Biochemist: The target is a DUF4351 domain-containing protein from the Terrabacteria group: MRNEEEQRGVMYITSIEEIGIEQGLQQGQGNLTLRQLTRKFGVLPEEVTAQIRALDSEQMLELAESLLDFTTFADLTAWLAANPPASAPDAGDVGE

The starting design is a 73-residue minibinder: QVDLDEMIKKLKEEDDVSDIALKIIEDFKKKNKKGKVSKKELKKILRAITKTMSKHEAVTNAFILVGVFLELQ

This is the structural model for those sequences.
């Protein structure tokens, strides 16, 4: 019984693990991105944080490159306005 | 422009920077006897990183490199 569940768990892991790894990597890259932006600009507004977390990997790479040219926080917010997230921002009030 | 030796030193202090990314920047250092890296050159390094690793790993390394570059600038 336990051996059967362990083997079944291993076989399900090929698909479910890939989904969980992708979701974990998405959260991890968002958190690291926010850490670096916080180092540069200080505490970010919740709306900005939500927009950054909603970016996909391609957009985050573009943000990293563009960040080299930013001088003020307004440059970040202008970039976000010009590059709307590929997915909806995860801001609580926006969801309502 | 940023001092490459200082940048590499700080990048090696980071837990999340990949050995592949370090190799790319160290290879750049071998070819660039000036010992400094510009924004334009860093953008080329970032594009090389995106070709050599997964998108999520590339994002992680890109932001670390950019963060260190801006800190030392």

How does it sit?

Structural biologist: All structures and binding outcomes here are computed, not measured. The binder lays helices 3 and 4 against a helical face of the target. On helix 4, His56, Val59 and Phe63 cover the area around target Gln29 and Met60, while Val66, Phe69 and Leu70 surround target Leu68. On helix 3, Lys43 and Arg47 pair with target Asp69 and Glu65.

Biochemist: The first trial makes D16I, H56E and V59N. Do they cost us any predicted binding?

Structural biologist: Yes, binding is lost. Binder Glu56 gives up histidine's hydrogen bonds to target Glu22 and Gln29, and Asn59 keeps only target Leu61 among valine's partners. Both may be too polar here. Ile16, in a binder loop, makes no lasting contact.

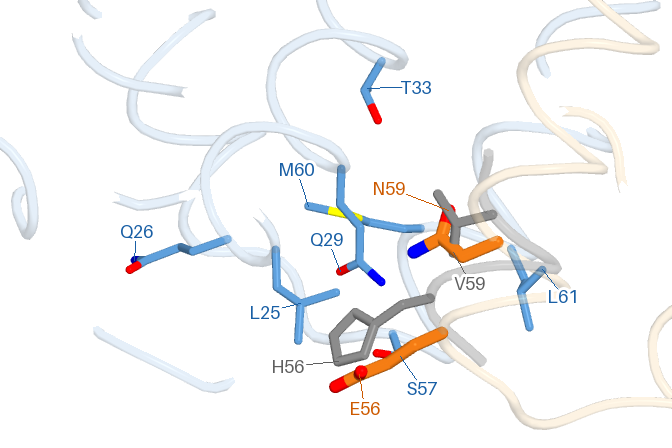
V59N and H56E near target Leu25, Gln29 and Leu61, with old side chains gray, new ones orange and target residues blue. Dashes in these pictures mark polar contacts in a single prediction; the text goes by what most predictions agree on, which may be fewer bonds.

Biochemist: What affinity change is expected for H56K, V59K and F69I?

Structural biologist: A large decrease, and the pose shifts. Binder Lys56 loses its hold, while Lys59 reaches the target backbone at Arg53 and Leu55, suggesting a poor fit in valine's spot. Binder Ile69 still meets target Leu68.

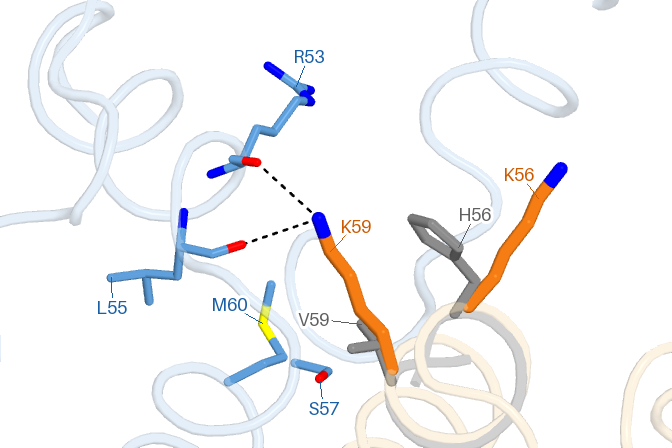
V59K and H56K near target Arg53, Leu55 and Met60, with the old binder overlaid on the new pose.

Biochemist: Do D16E and V59T weaken or strengthen the modelled association?

Structural biologist: They weaken it. Binder Thr59 hydrogen-bonds to the backbone of target Ser57 but leaves Leu61, which may offset the gain. Binder residue 16 only grazes target Leu32 either way.

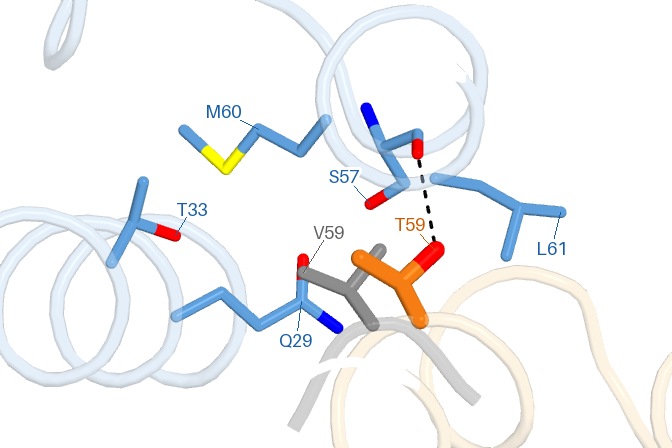
V59T beside target Ser57, Met60 and Leu61.

Biochemist: Is there a predicted binding cost to L46Y, F63E and L70I?

Structural biologist: Yes. Binder Glu63 hydrogen-bonds to target Thr33 but abandons the nonpolar Met60, Ala64 and Leu67, and burying a charge is probably costly. Binder Ile70 retains only target Leu68, though Tyr46 adds target Leu61.

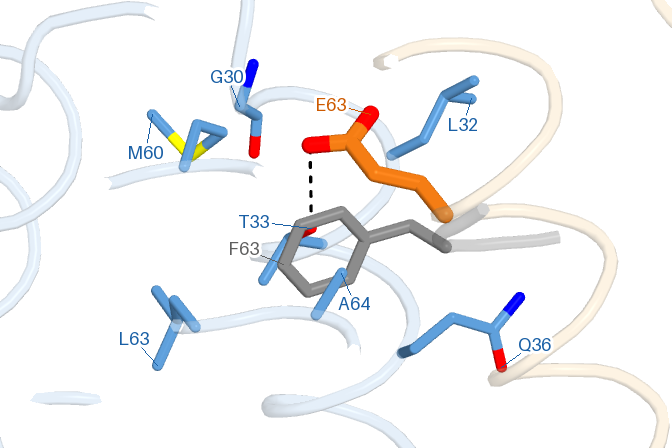
F63E among target Thr33, Met60 and Ala64.

Biochemist: How should affinity change with V59T and L70Q?

Structural biologist: It is predicted to decrease. Binder Thr59 again leaves target Leu61. Binder Gln70 trades contact with target Leu67 and Leu68 for a hydrogen bond to Lys40, plausibly exposing those leucines.

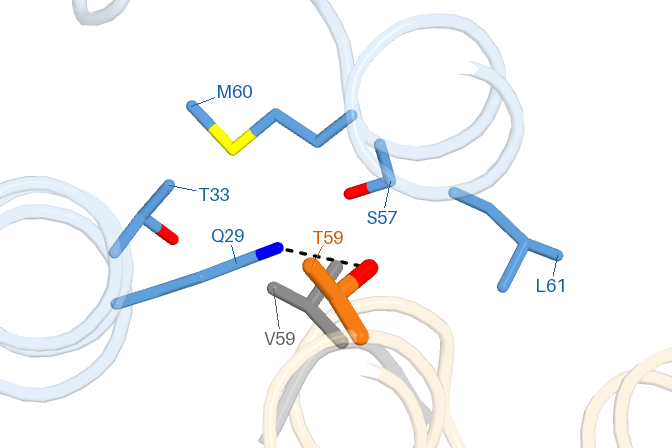
V59T near target Gln29, Met60 and Leu61, with the old binder overlaid on the new pose.

Biochemist: Do S54P and F63I loosen or tighten the predicted association?

Structural biologist: They tighten it, making this the current lead. Binder Ile63 covers less than phenylalanine, settling on target Gln29, Leu32 and Thr33, and binder Thr60 gains a hydrogen bond to that glutamine. The compact side chain may seat the helix better, or binder Pro54, with no stable contact, may stiffen its loop.

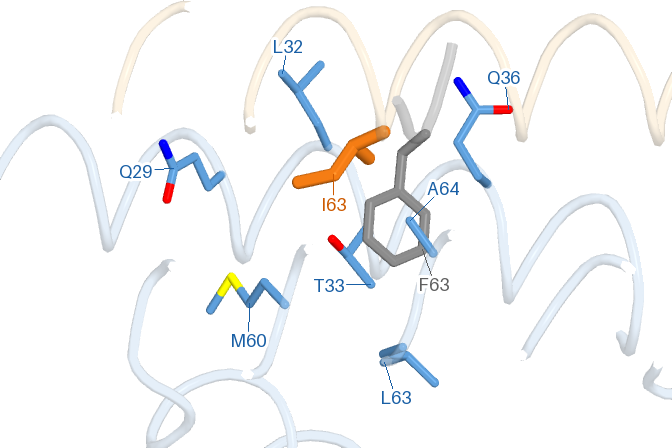
F63I beside target Gln29, Leu32 and Thr33.

Biochemist: On that lead, do K9E, L42M and T50R cost any computed binding?

Structural biologist: No cost; binding holds, and the lead stays. Binder Arg50 adds a salt bridge to target Glu58, perhaps too exposed to matter. Binder Met42 meets target Leu68 as leucine does, and Glu9 is off the interface.

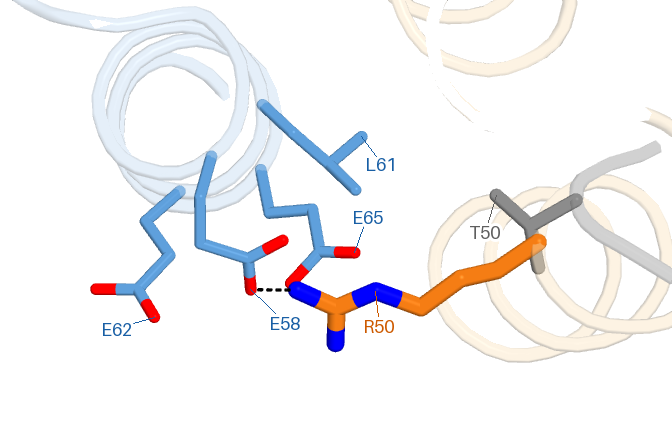
T50R near target Glu58 and Leu61.

Biochemist: What is the expected affinity change for H56N, A62M and E71D?

Structural biologist: A decrease. Binder Asn56 keeps the hydrogen bonds but no longer reaches target Glu22, so lost coverage may contribute. Binder Met62 gains target Leu61, and the shorter Asp71 still pairs with target Arg39.

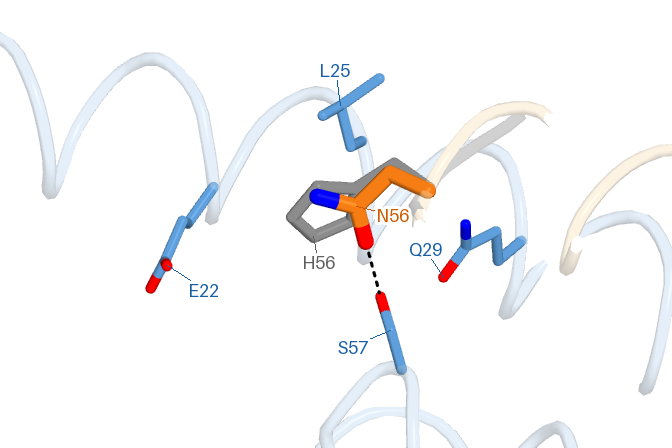
H56N near target Glu22, Leu25 and Gln29.

Biochemist: Do E14D and R47L weaken or strengthen the modelled association?

Structural biologist: Neither. Binder Asp14 loses a loop salt bridge to target Arg35, apparently a dispensable one. In the current lead, binder Arg47 has no persistent partner, and leucine finds none either.

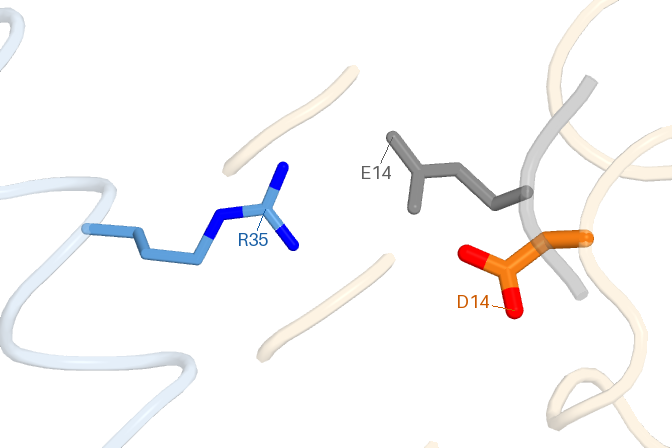
E14D near target Arg35.

Biochemist: Do we give up predicted binding with H56M and V59T?

Structural biologist: No, we gain, and this becomes the current lead. Binder Met56 lies along target Glu22, Leu25, Gln26 and Ser57, where a flexible nonpolar chain can follow the surface. Binder Thr59 now hydrogen-bonds to target Ser57 while keeping Leu61. Threonine featured in earlier losses, so its value may depend on its neighbours.

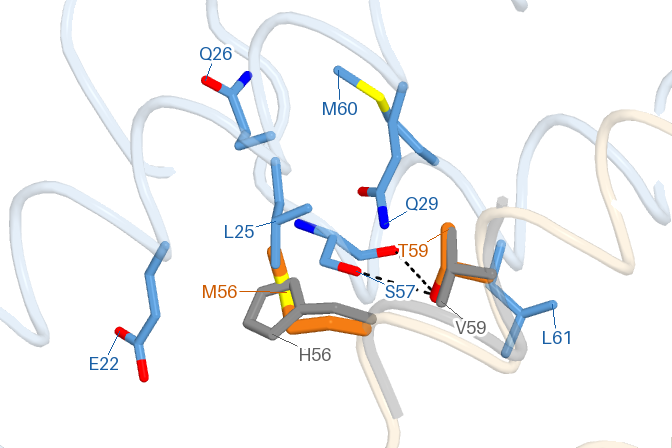
H56M and V59T against target Leu25, Ser57 and Leu61.

Biochemist: What do K31A, T50R and M56H do to expected affinity?

Structural biologist: They lower it. Binder His56 makes hydrogen bonds but covers neither target Glu22 nor Gln26. Binder Ala31 is off the interface, and Arg50, tolerated earlier, stays on target Leu61, so losing methionine is the likeliest cause.

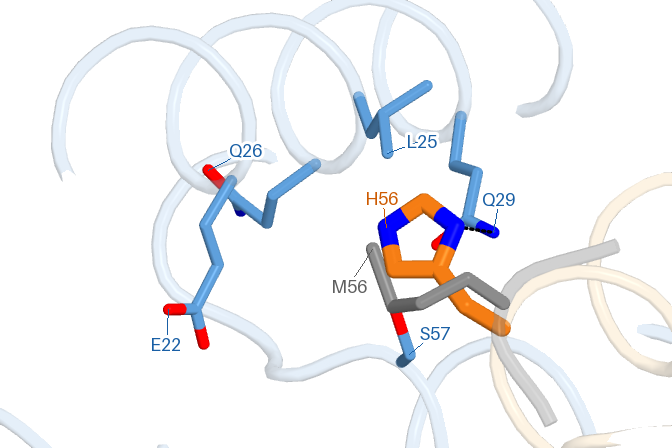
M56H near target Glu22, Gln26 and Gln29.

Biochemist: Is the modelled association weaker or stronger with L46H, K55N and G67N?

Structural biologist: Much weaker, despite binder His46 gaining target Leu61. Binder Asn55 loses the salt bridge to target Glu58. Binder Asn67 hydrogen-bonds to target Gln36 but adds bulk where glycine leaves room, and binder Glu71 loses its pairing with target Arg39. Crowding is one possibility.

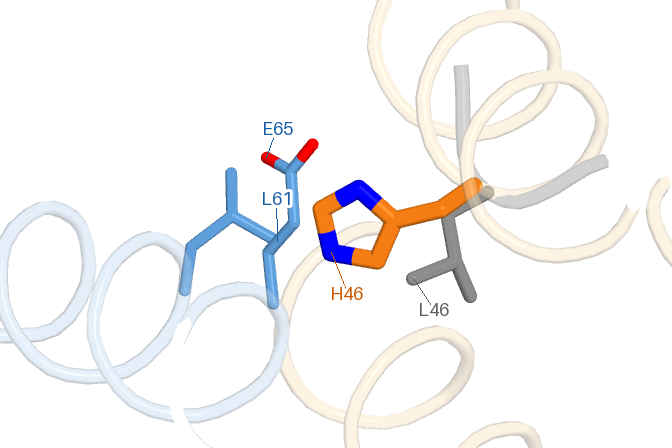
L46H beside target Leu61 and Glu65.

Biochemist: Do E14D, K43Y and F69L cost us predicted binding?

Structural biologist: Yes, heavily. Binder Tyr43 replaces the salt bridge to target Asp69 with hydrogen bonds, and binder Lys39 and Leu42 come off target Leu68. With binder Leu69 still touching that leucine and Asp14 making no contact, I suspect the lysine matters most.

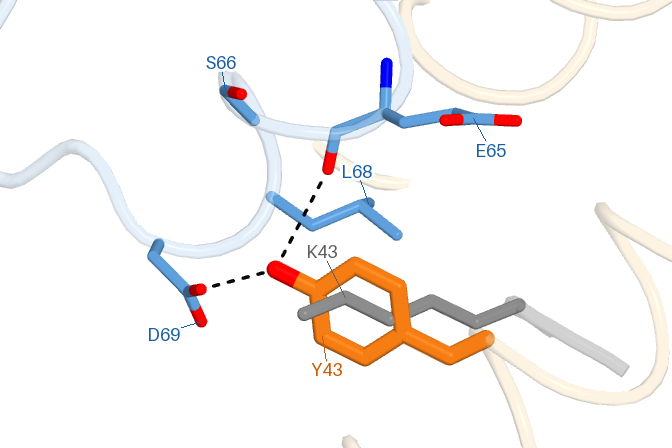
K43Y near target Glu65, Leu68 and Asp69.

Biochemist: What affinity change is expected from A62W and V66D?

Structural biologist: A large decrease. Binder Asp66 puts a charge against target Ala64 and Leu68 and loses Leu67, probably a poor use of a greasy patch. Binder Trp62 gains contacts around target Leu61 but may be too bulky.

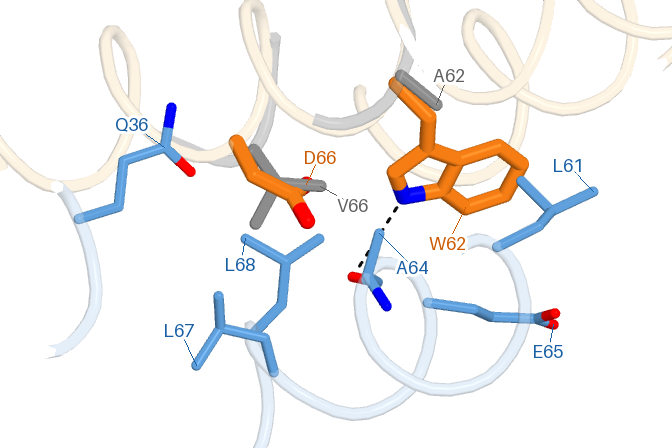
V66D and A62W against target Leu61, Ala64 and Leu68.

Biochemist: Do T59H, T60M and G67Q weaken or strengthen predicted binding?

Structural biologist: They weaken it greatly. Binder His59 loses target Ser57 and Leu61, Met60 of the binder cannot keep threonine's hydrogen bond to target Gln29, and binder Gln67 presses on target Gln36. All are larger and may prop the helix away.

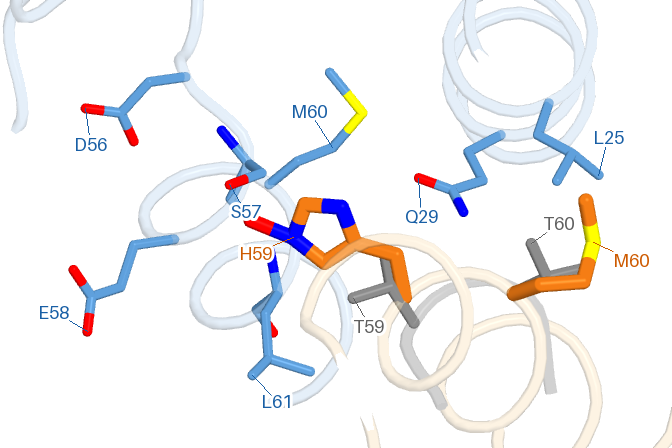
T59H and T60M near target Gln29, Ser57 and Leu61.

Biochemist: Is any computed binding lost with I64L and F69Y?

Structural biologist: No, it holds without improving. Binder Leu64 still touches target Leu32, and binder Tyr69 target Leu68, as befits conservative replacements.

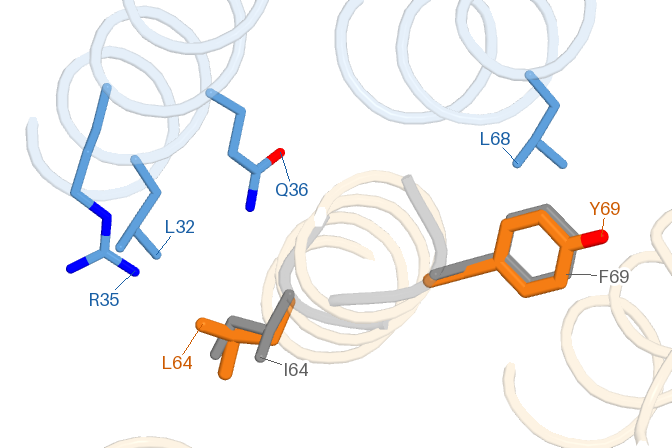
I64L and F69Y by target Leu32 and Leu68.

Biochemist: And the expected affinity change for I63L and V66M?

Structural biologist: A large decrease. Binder Leu63 keeps target Gln29 and Leu32, but Met66 loses target Leu67, and nearby binder contacts slip. That hardly explains the size of the drop; the branched shapes of isoleucine and valine may matter.

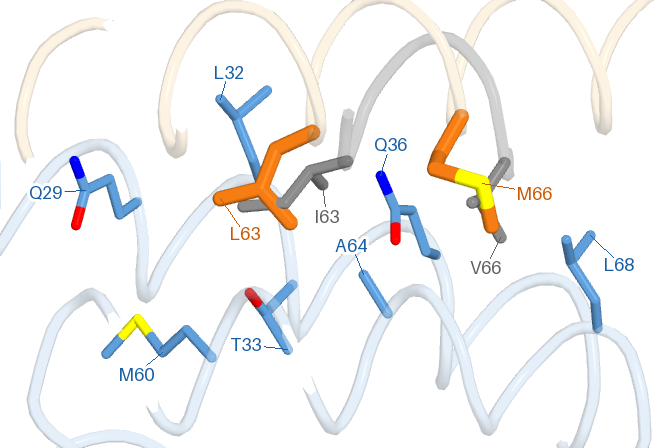
I63L and V66M among target Leu32, Ala64 and Leu68.

Biochemist: Do M56S and L70G loosen or tighten the modelled association?

Structural biologist: They loosen it. Binder Ser56 hydrogen-bonds to target Gln29 but no longer covers Leu25, and binder Gly70 leaves target Leu67 and Leu68. Both remove nonpolar surface, the probable cause.

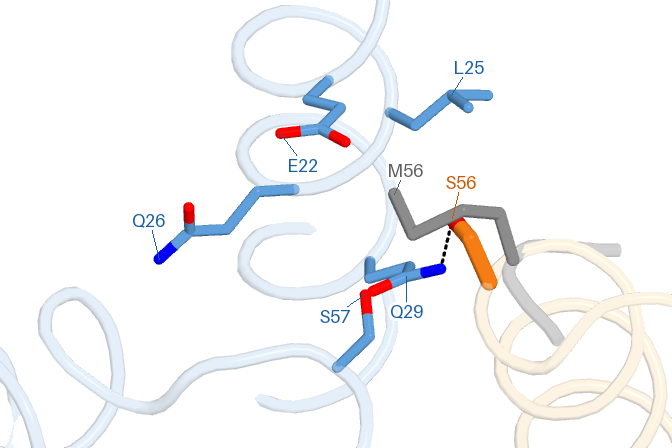
M56S near target Leu25 and Gln29.

Biochemist: Do L42W, K55L and E71H cost us any predicted binding?

Structural biologist: No, they gain binding and give a new lead. Binder Trp42 offers a broader face to target Leu68, Leu55 of the binder rests on target Ser57 and Glu58, and binder His71 lies against target Arg39. The salt bridges to Glu58 and Arg39 go, so surface fit may outweigh them, though no single replacement can take the credit.

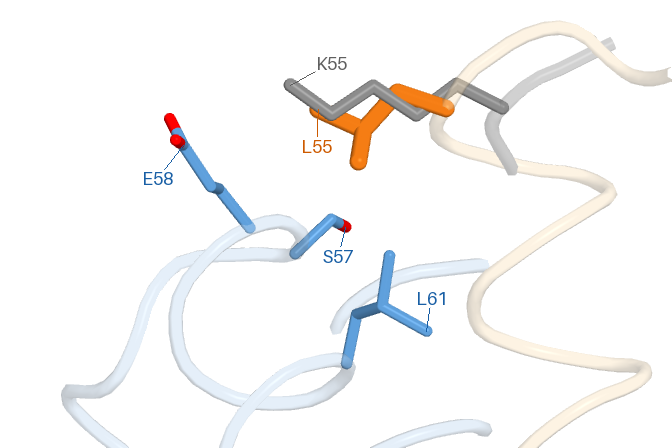
K55L beside target Ser57 and Glu58.

Biochemist: Which design is best overall?

Structural biologist: That one, carrying L42W, S54P, K55L, H56M, V59T, F63I and E71H. Its interface is confidently modelled, and its predicted binding is far better than the starting design's.

Final sequence: QVDLDEMIKKLKEEDDVSDIALKIIEDFKKKNKKGKVSKKEWKKILRAITKTMPLMEATTNAIILVGVFLHLQ

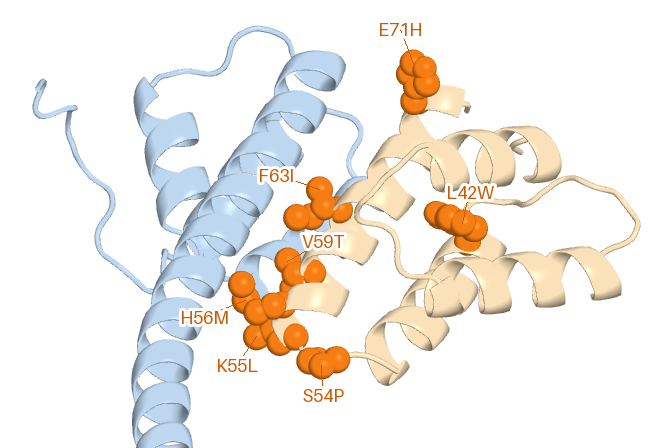
The final complex, with the target pale blue, the binder pale orange and side chains changed from the start as orange spheres.

Biochemist: So what does this target want from a binder?

Structural biologist: The predictions favor a close, largely nonpolar fit along binder helix 4. That means methionine at 56 over target Leu25, small branched threonine or valine at 59 near target Ser57 and Leu61, threonine at 60 bonding to target Gln29, and isoleucine at 63 on target Leu32. Target Leu68 is best surrounded by binder Val66, Leu70 and hydrophobic residues at 42 and 69, with binder Lys43 pairing with target Asp69. Salt bridges from binder positions 14, 50, 55 and 71 look optional.

They disfavor charges at binder positions 56, 59, 63 and 66, added bulk at 59, 62 and 67, and trading nonpolar cover for hydrogen bonds. Since the replacements come in groups, each of these preferences remains an inference.